Biochemist: The target is the transcriptional regulatory protein DegU from unclassified Bacteroidota.

Target sequence: MSQRKIFIVEEDLRFADKLKAFLKERPQWEVTWFATGEEAIQSAHRDPHVVIIDYHLDQLKGQGLNGIDTMKEIRKIAPEAHCWFLSGQKHYGVALQTISEGAEGYIIKDENALVEIGKILDELVEL

Starting antibody Fv: VH: QVQLVQSGAEVKKPGSSVKVSCKASGGIFRYYISSWVRQAPGQGLEWMGGILLQFGLTNYAQKFQGRVTITADESTSTAYMELSSLRSEDTAVYYCARIRGNNGVLTFWGQGTLVTVSS VL: DIVMTQSPDSLAVSLGERATINCKSSQSLLSSSTGLNLLAWYQQKPGQPPKLLIYWASRRASGVPDRFSGSGSGTDFTLTISSLQAEDVAVYYCQQSLNLIRTFGQGTKVEIK

Structure prediction before any mutation:
Amino acid sequence: MSQRKIFIVEEDLRFADKLKAFLKERPQWEVTWFATGEEAIQSAHRDPHVVIIDYHLDQLKGQGLNGIDTMKEIRKIAPEAHCWFLSGQKHYGVALQTISEGAEGYIIKDENALVEIGKILDELVEL
Amino acid sequence: QVQLVQSGAEVKKPGSSVKVSCKASGGIFRYYISSWVRQAPGQGLEWMGGILLQFGLTNYAQKFQGRVTITADESTSTAYMELSSLRSEDTAVYYCARIRGNNGVLTFWGQGTLVTVSS
Amino acid sequence: DIVMTQSPDSLAVSLGERATINCKSSQSLLSSSTGLNLLAWYQQKPGQPPKLLIYWASRRASGVPDRFSGSGSGTDFTLTISSLQAEDVAVYYCQQSLNLIRTFGQGTKVEIK
């Protein structure tokens, strides 16, 4: 019936384009793309059902918010959002920190990432 | 929907161990925090510990540290709780429960497994 | 560990009347990062596993009737059943989720007077 909103906060355009193409097969999701945490926060009032955030935001944009700080600010505005992180690396301490701050999960950007995201979104759309 | 089905009731002797299984159907198993809660007859709920399945990271309540081991098998979508050095006060119903979602609370519960420890 | 204390231990209420259960934590459950109070309420009927009723002190879980409401902040929390029904006879537990190590209150048994 109505689409669920998903925010994707990712500065890597190549991965973003792959994920966007992959999600075309899932029209139940209304996808909004943000290159920065700040832009996603400004739109968080739209009450996204899911937010997928690159853990390593702010590397190039002059002291912008990182992934964890972005999630914290989004959760103040949209606490019901299912927050998930993307990372190129396994960091057990980081994963535990993100869960303790309210993240639902932590996805490694490997060759299976898109398939994993698809499975996660298929479950989350029903929540 | 996530459904959790636990292994059947067990009767154990003091000093032995018990291993309770919790099989999940539905959902993506590896991203759940699998938790265990027990309830002695006529008593309240007591959180025992949990495992973040993705990384195999465990956390145990201090009362059970050293006696409880929580493990998981992703290939069968099954979590396990093993409690060793059993005593009569360990007689309880043992529940598995899962945290998956934005609220961090025990949303999905198994049916419970009665473990009776008697001489 | 965060100690959770409920009052009363048991409560008898006439059908259709209001039931009120209090929960007090040994430390504030207010998350500094989100501003949410990380307290949940569970209902447990005889012979059944617990069922989530309320999360974040005041948000009803899916499928929970609106006669159930939660309130409170910091260290003091309340579960209210605005008009007690026969099916509401149960033990109610509060639980903190501020720490990875969860703790429950001792429970409050609600009966029909």
């Amino acid at each position: 019936m109505s689409q669920r909103k998903i925010f994707i906060v990712e500065e890597d355009l190549r991965f973003a384009d792959k994920l966007k193409a992959f999600l075309k097969e899932r029209p139940q999701w209304e996808v909004t793309w943000f290159a920065t945490g700040e832009e996603a926060i400004q739109s968080a009032h739209r009450d996204p059902h899911v937010v997928i955030i690159d853990y390593h935001l702010d590397q190039l944009k002059g002291q912008g918010l990182n992934g964890i700080d972005t999630m914290k600010e989004i959760r103040k505005i949209a606490p019901e959002a299912h927050c998930w992180f993307l990372s190129g690396q396994k960091h057990y301490g980081v994963a535990l920190q993100t869960i303790s701050e309210g993240a639902e999960g932590y996805i490694i950007k490997d060759e299976n990432a898109l398939v994993e995201i698809g499975k996660i979104l298929d479950e989350l759309v029903e929540l | 929907q996530v459904q959790l089905v636990q292994s059947g009731a067990e009767v154990k002797k003091p000093g032995s161990s018990v291993k309770v299984s919790c099989k999940a159907s539905g959902g993506i198993f590896r991203y759940y925090i699998s938790s265990w809660v027990r309830q002695a007859p006529g008593q309240g709920l007591e959180w025992m510990g949990g495992i973040l399945l993705q990384f195999g990271l465990t956390n145990y309540a201090q009362k059970f540290q050293g006696r409880v081991t929580i493990t998981a098998d992703e290939s069968t979508s099954t979590a396990y709780m093993e409690l060793s050095s059993l005593r009569s006060e360990d007689t309880a119903v043992y529940y598995c429960a899962r945290i998956r979602g934005n609220n961090g609370v025990l949303t999905f519960w198994g049916q419970g497994t009665l473990v009776t420890v008697s001489s | 560990d965060i100690v959770m204390t409920q009052s009363p231990d048991s409560l008898a209420v006439s059908l259709g009347e209001r039931a009120t259960i209090n929960c007090k934590s040994s430390q504030s459950l207010l998350s500094s990062s989100t501003g949410l109070n990380l307290l949940a309420w569970y209902q447990q009927k005889p012979g059944q596993p617990p069922k989530l009723l309320i999360y974040w002190a005041s948000r009803r879980a899916s499928g929970v009737p609106d006669r159930f409401s939660g309130s409170g902040s910091g260290t003091d929390f309340t579960l209210t059943i605005s008009s007690l029904q026969a099916e509401d006879v149960a033990v109610y537990y509060c639980q903190q989720s501020l720490n990875l190590i969860r703790t429950f209150g001792q429970g409050t048994k609600v009966e029909i007077k």

Structural biologist: The structures are computed, and what each replacement does is inferred from those predictions, not measured.

Biochemist: Numbering sequentially along each chain, the first round makes VH N to H at position 102 and VL S to G at position 97. What happens?

Structural biologist: Predicted affinity is essentially unchanged, so the start remains the working design. In CDR-H3, histidine keeps asparagine's contacts with target R75 and H82, and hydrogen-bonds to the side chain of target E80 instead of its backbone. VL position 97 makes no stable contact either way.

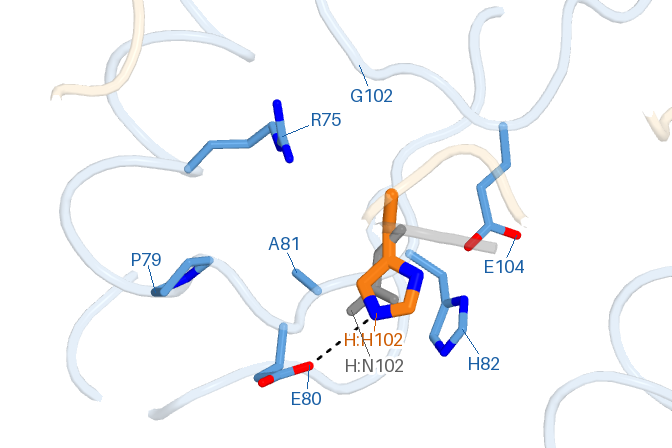
VH N to H at position 102 near target R75, E80 and H82, with the old side chain gray, the new orange and target residues blue. Dashes in these pictures mark polar contacts in a single prediction; a bond that most other predictions lack is treated as absent in the text.

Biochemist: What about VH Y to H at position 31 with VL S to H at position 33?

Structural biologist: Predicted affinity is much lower. The smaller VH ring still reaches target W84 and E116 but loses I120. VL H33 rests against target E101, without serine's hydrogen bond to it or contact with K72. The antibody also shifts, and either replacement could be responsible.

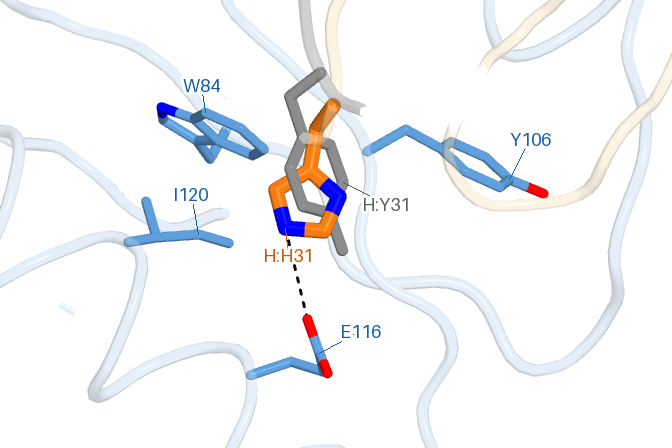
VH Y to H at position 31 near target W84, E116 and I120.

Biochemist: And VH R to S at position 100 and G to Y at 101, with VL S to K at 33 and R to W at 59?

Structural biologist: The calculation strongly disfavors them. Tryptophan cannot reproduce the salt bridge from VL R59 to target E80, but the antibody cannot be placed reliably, so its new contacts are unknown.

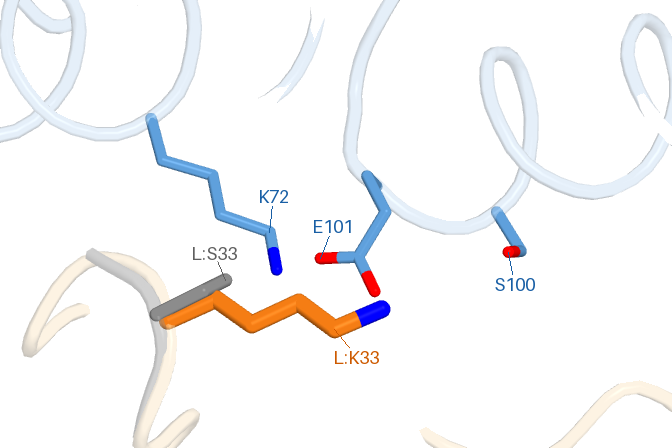
VL S to K at position 33, overlaid on the earlier pose near target K72 and E101.

Biochemist: Next come VH I to T at position 28, Y to Q at 32 and G to L at 101, with VL L to S at 100.

Structural biologist: Predicted affinity decreases sharply. VH positions 28 and 32 let go of the target helix bearing K119, I120 and E123. The antibody sits differently, with VH L101 against target I99 and E104, and VL position 100 moving from target L96 to Y92. Losing the helix plausibly outweighs these new contacts.

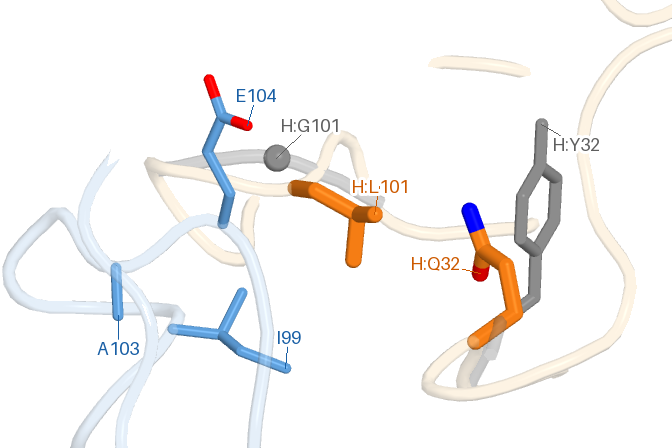
VH G to L at position 101 and Y to Q at 32, with target I99 and E104 and the old binder overlaid on the new pose.

Biochemist: How does VH G to R at position 101 fare with VL L to V at position 100?

Structural biologist: Predicted affinity is far lower. Arginine hydrogen-bonds to the backbone of target E104, while the shorter valine loses target L96. That loss may matter, or CDR-H3 may need glycine's flexibility.

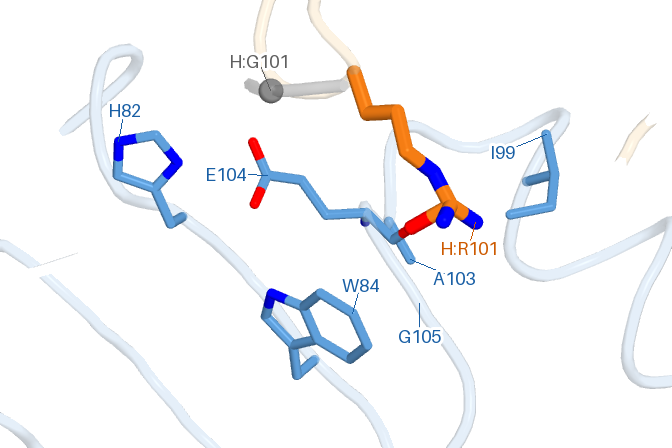
VH G to R at position 101 near target H82, W84 and E104.

Biochemist: What of VH R to K at position 30 and G to R at 104?

Structural biologist: Predicted affinity holds about level, so neither is kept. Lysine forms a salt bridge with target E116, arginine hydrogen-bonds to the target backbone at I99 and S100, and VH L52 settles against I99. These extra contacts bring no clear benefit.

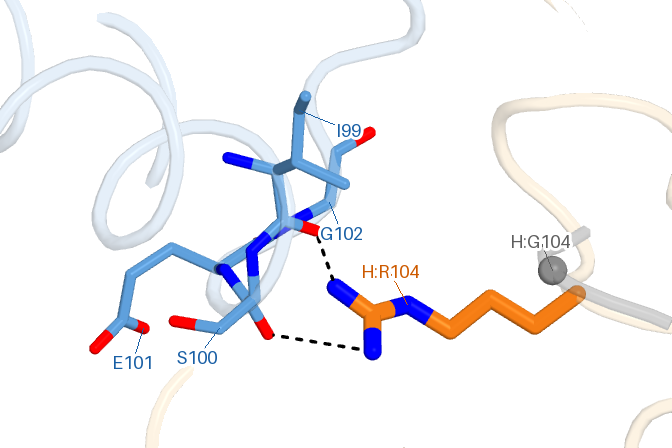
VH G to R at position 104 near target I99 and S100.

Biochemist: And VH L to V at position 57 with N to H at 102?

Structural biologist: The calculation has no clear preference, and the working design stays. Valine lies against target L96, whereas leucine only grazes Y92. Histidine again hydrogen-bonds to target E80, and also touches E104.

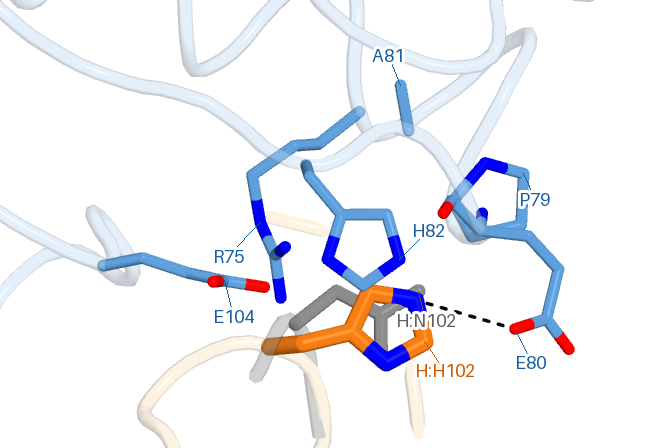
VH N to H at position 102 near target E80, H82 and E104.

Biochemist: This round combines VH L to I at position 52, L to V at 57, N to H at 102 and G to R at 104.

Structural biologist: Predicted affinity increases, and this becomes the working design. Isoleucine and valine cover target I99 and L96, hydrophobic neighbors on one helix face, and VH F55 also reaches L96. Histidine hydrogen-bonds to target E80, and arginine to the backbone of S100. Only the isoleucine is previously untried, but small benefits may be adding up.

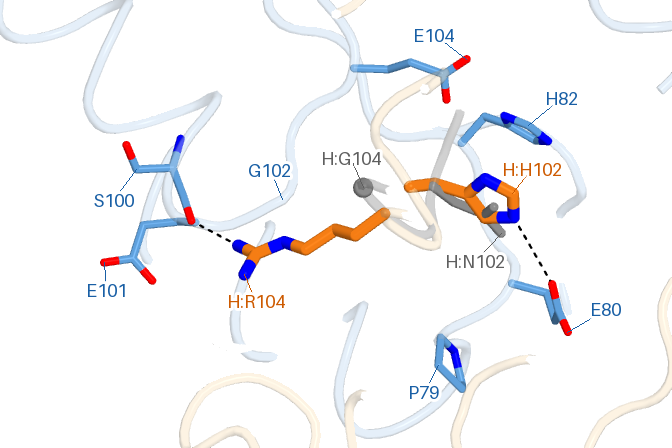
VH N to H at position 102 and G to R at 104 near target E80, H82 and S100.

Biochemist: From there, what about VH H to K at position 102 and VL Y to N at position 55?

Structural biologist: Predicted affinity is lower. Lysine makes a salt bridge with target E80, but the short asparagine loses tyrosine's hydrogen bond and packing against that same glutamate. A charge pair apparently cannot make up for both rings.

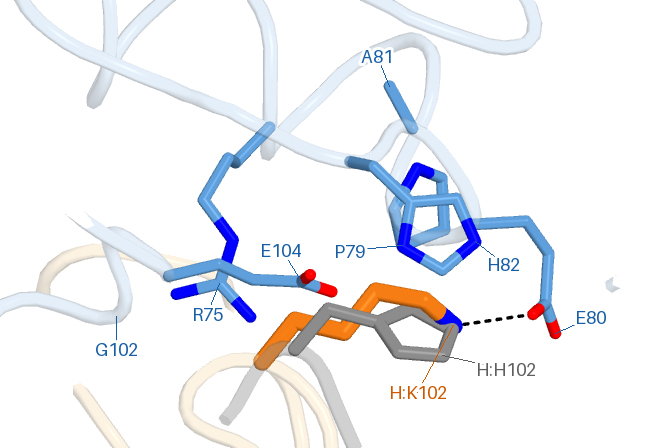
VH H to K at position 102 near target E80, H82 and E104.

Biochemist: And VH G to Y at position 101 with H to T at 102?

Structural biologist: The pair is disfavored by the calculation. Tyrosine gains contact with target I99, S100 and G102, while threonine hydrogen-bonds to E104 but leaves E80 and H82. The cost could come from losing either histidine's reach or glycine's flexibility.

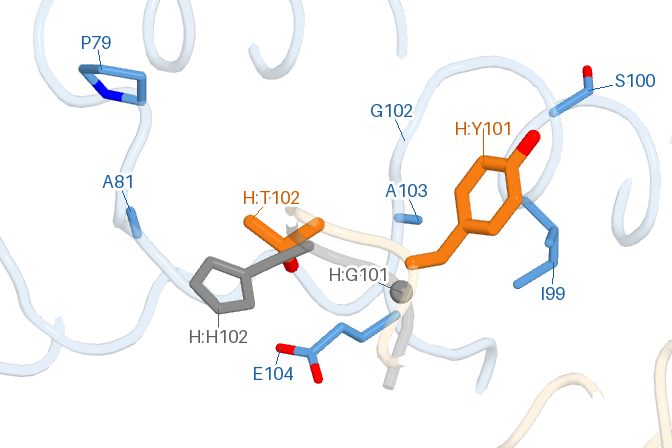
VH G to Y at position 101 and H to T at 102 near target I99, S100 and E104.

Biochemist: What follows from VH S to I at position 34 and VL L to S at position 100?

Structural biologist: Predicted affinity is higher, and both are carried forward. Neither position steadily touches the target, just before or after this round, so direct contacts don't explain it. Elsewhere, VH R98 gains a salt bridge to target E123 as VH Y32 loses its hydrogen bond there, suggesting a loop adjustment.

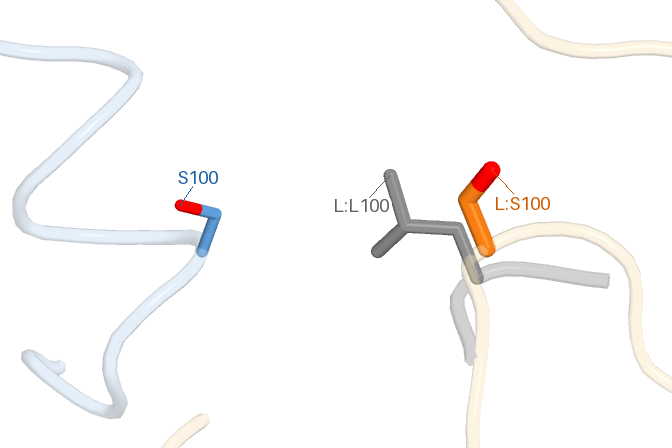
VL L to S at position 100, with target S100.

Biochemist: Now take VH R to L at position 30, F to P at 55 and R to Y at 98, with VL Y to F at 55.

Structural biologist: Predicted affinity decreases greatly. The salt bridges to target E116 and E123 disappear. Proline touches target Y92 and L96 but misses A95 and I99, which the larger ring covers. Lacking the hydroxyl, VL F55 loses target E80, and the hydrogen bond from VH H102 to E80 goes too. Any of these could contribute.

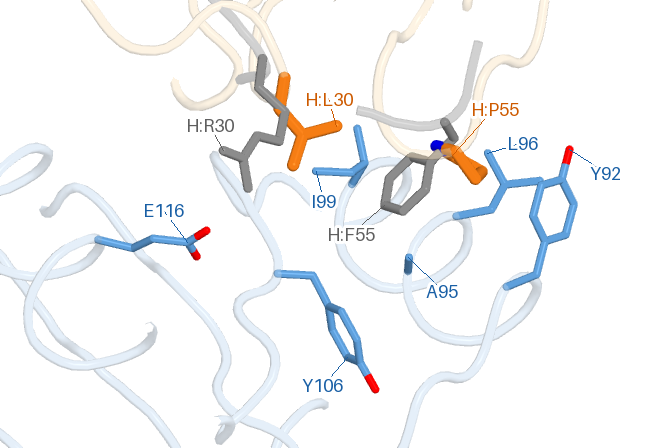
VH F to P at position 55 and R to L at 30, with target Y92, L96, I99 and E116.

Biochemist: How about VH G to R at position 27 and L to V at 53?

Structural biologist: The calculation favors them, and both join the working design. Arginine lies against target K119, presumably through their hydrocarbon stems, since both are positive. VH I28 gains packing with target W84 and E123, and VH V2 with E123. VH V53 has no stable contact, though it could act indirectly.

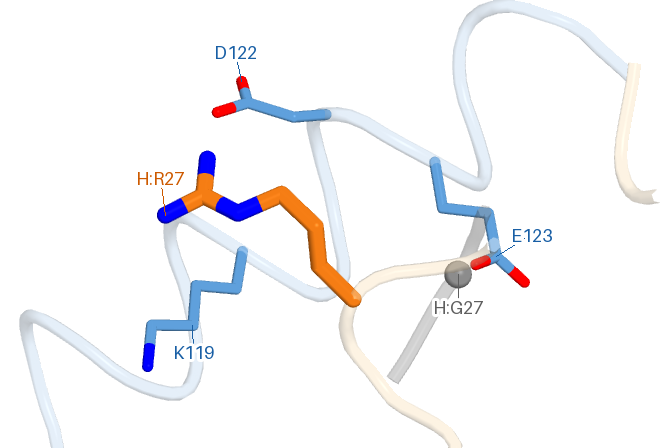
VH G to R at position 27 near target K119, D122 and E123.

Biochemist: And VH R to I at position 27, Y to K at 32, F to W at 55 and H to T at 102?

Structural biologist: Predicted affinity decreases. Isoleucine loses target K119. Lysine makes a salt bridge to target E123, but VH R98 loses its own. Tryptophan trades target I99 for K90, and threonine gives up the hydrogen bonds to E80 and E104. Their effects cannot be separated.

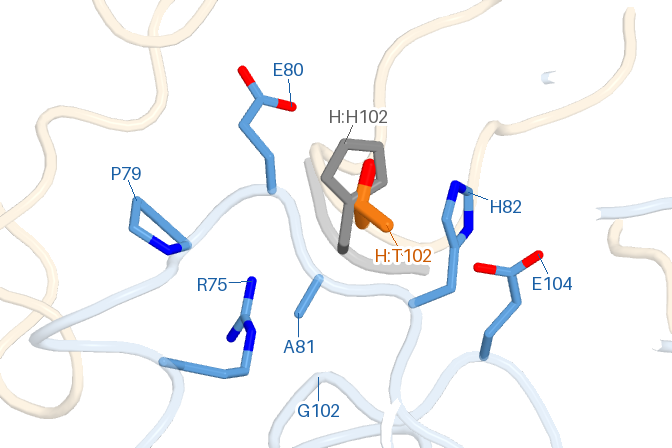
VH H to T at position 102 near target E80, H82 and E104.

Biochemist: What about VH V to W at position 57 and H to F at 102?

Structural biologist: Predicted affinity is lower. Tryptophan still meets only target L96, despite its bulk. Phenylalanine preserves histidine's packing and backbone hydrogen bonds, but its ring cannot hydrogen-bond to target E80 or E104, and VL Y55 loses its packing against E80. Polarity probably matters here, though tryptophan may share the cost.

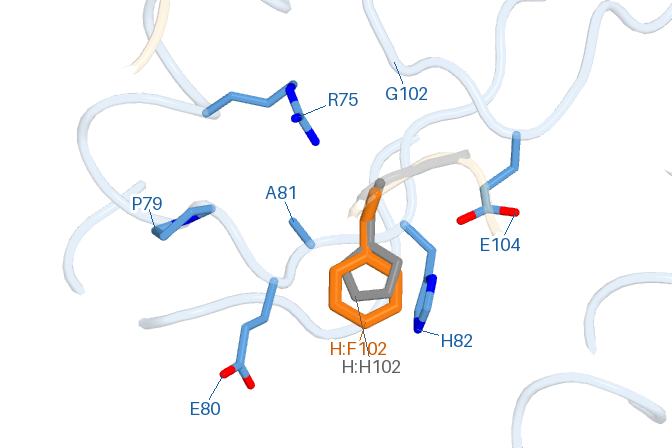
VH H to F at position 102 near target E80, H82 and E104.

Biochemist: Which design is best overall?

Structural biologist: The working design from round thirteen, with far higher predicted affinity than the start. It carries VH R27, I34, I52, V53, V57, H102 and R104, plus VL S100.

Final design: VH: QVQLVQSGAEVKKPGSSVKVSCKASGRIFRYYIISWVRQAPGQGLEWMGGIIVQFGVTNYAQKFQGRVTITADESTSTAYMELSSLRSEDTAVYYCARIRGHNRVLTFWGQGTLVTVSS VL: DIVMTQSPDSLAVSLGERATINCKSSQSLLSSSTGLNLLAWYQQKPGQPPKLLIYWASRRASGVPDRFSGSGSGTDFTLTISSLQAEDVAVYYCQQSLNSIRTFGQGTKVEIK

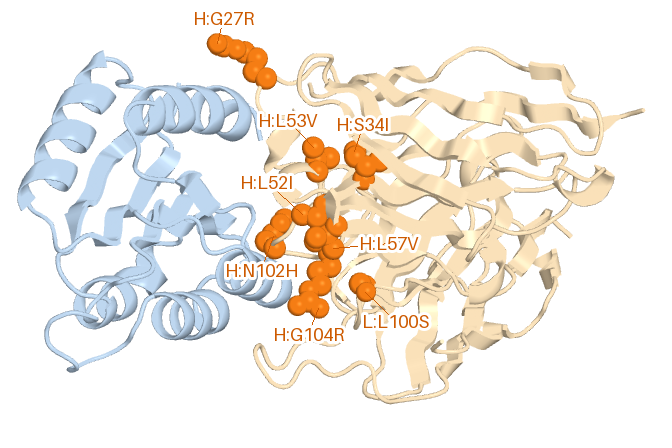
The final complex, with the target pale blue, the binder pale orange and side chains differing from the start as orange spheres.

Biochemist: So what does this target want from a binder?

Structural biologist: The predictions favor hydrophobic cover for two patches: VH I28 and Y31 over target W84 and I120, and aromatic VH F55 with branched I52 and V57 along target Y92, A95, L96 and I99.

They also favor hydrogen-bond donors and positive charges around the glutamates. Target E80 takes VH H102 and VL Y55 and R59, with VL W56 packed alongside. Target E123 takes VH Y32 and R98, and target E116 takes VH Y31. VH Q54 and R104 hydrogen-bond to the target's backbone.

The disfavored variants suggest not enlarging VH G101 or VL S33, shrinking the hydrophobic anchors, or removing partners of target E80, although these replacements always come with others. At VH position 102, histidine offers both a ring and hydrogen bonding, while variants carrying lysine, threonine or phenylalanine all have lower predicted affinity.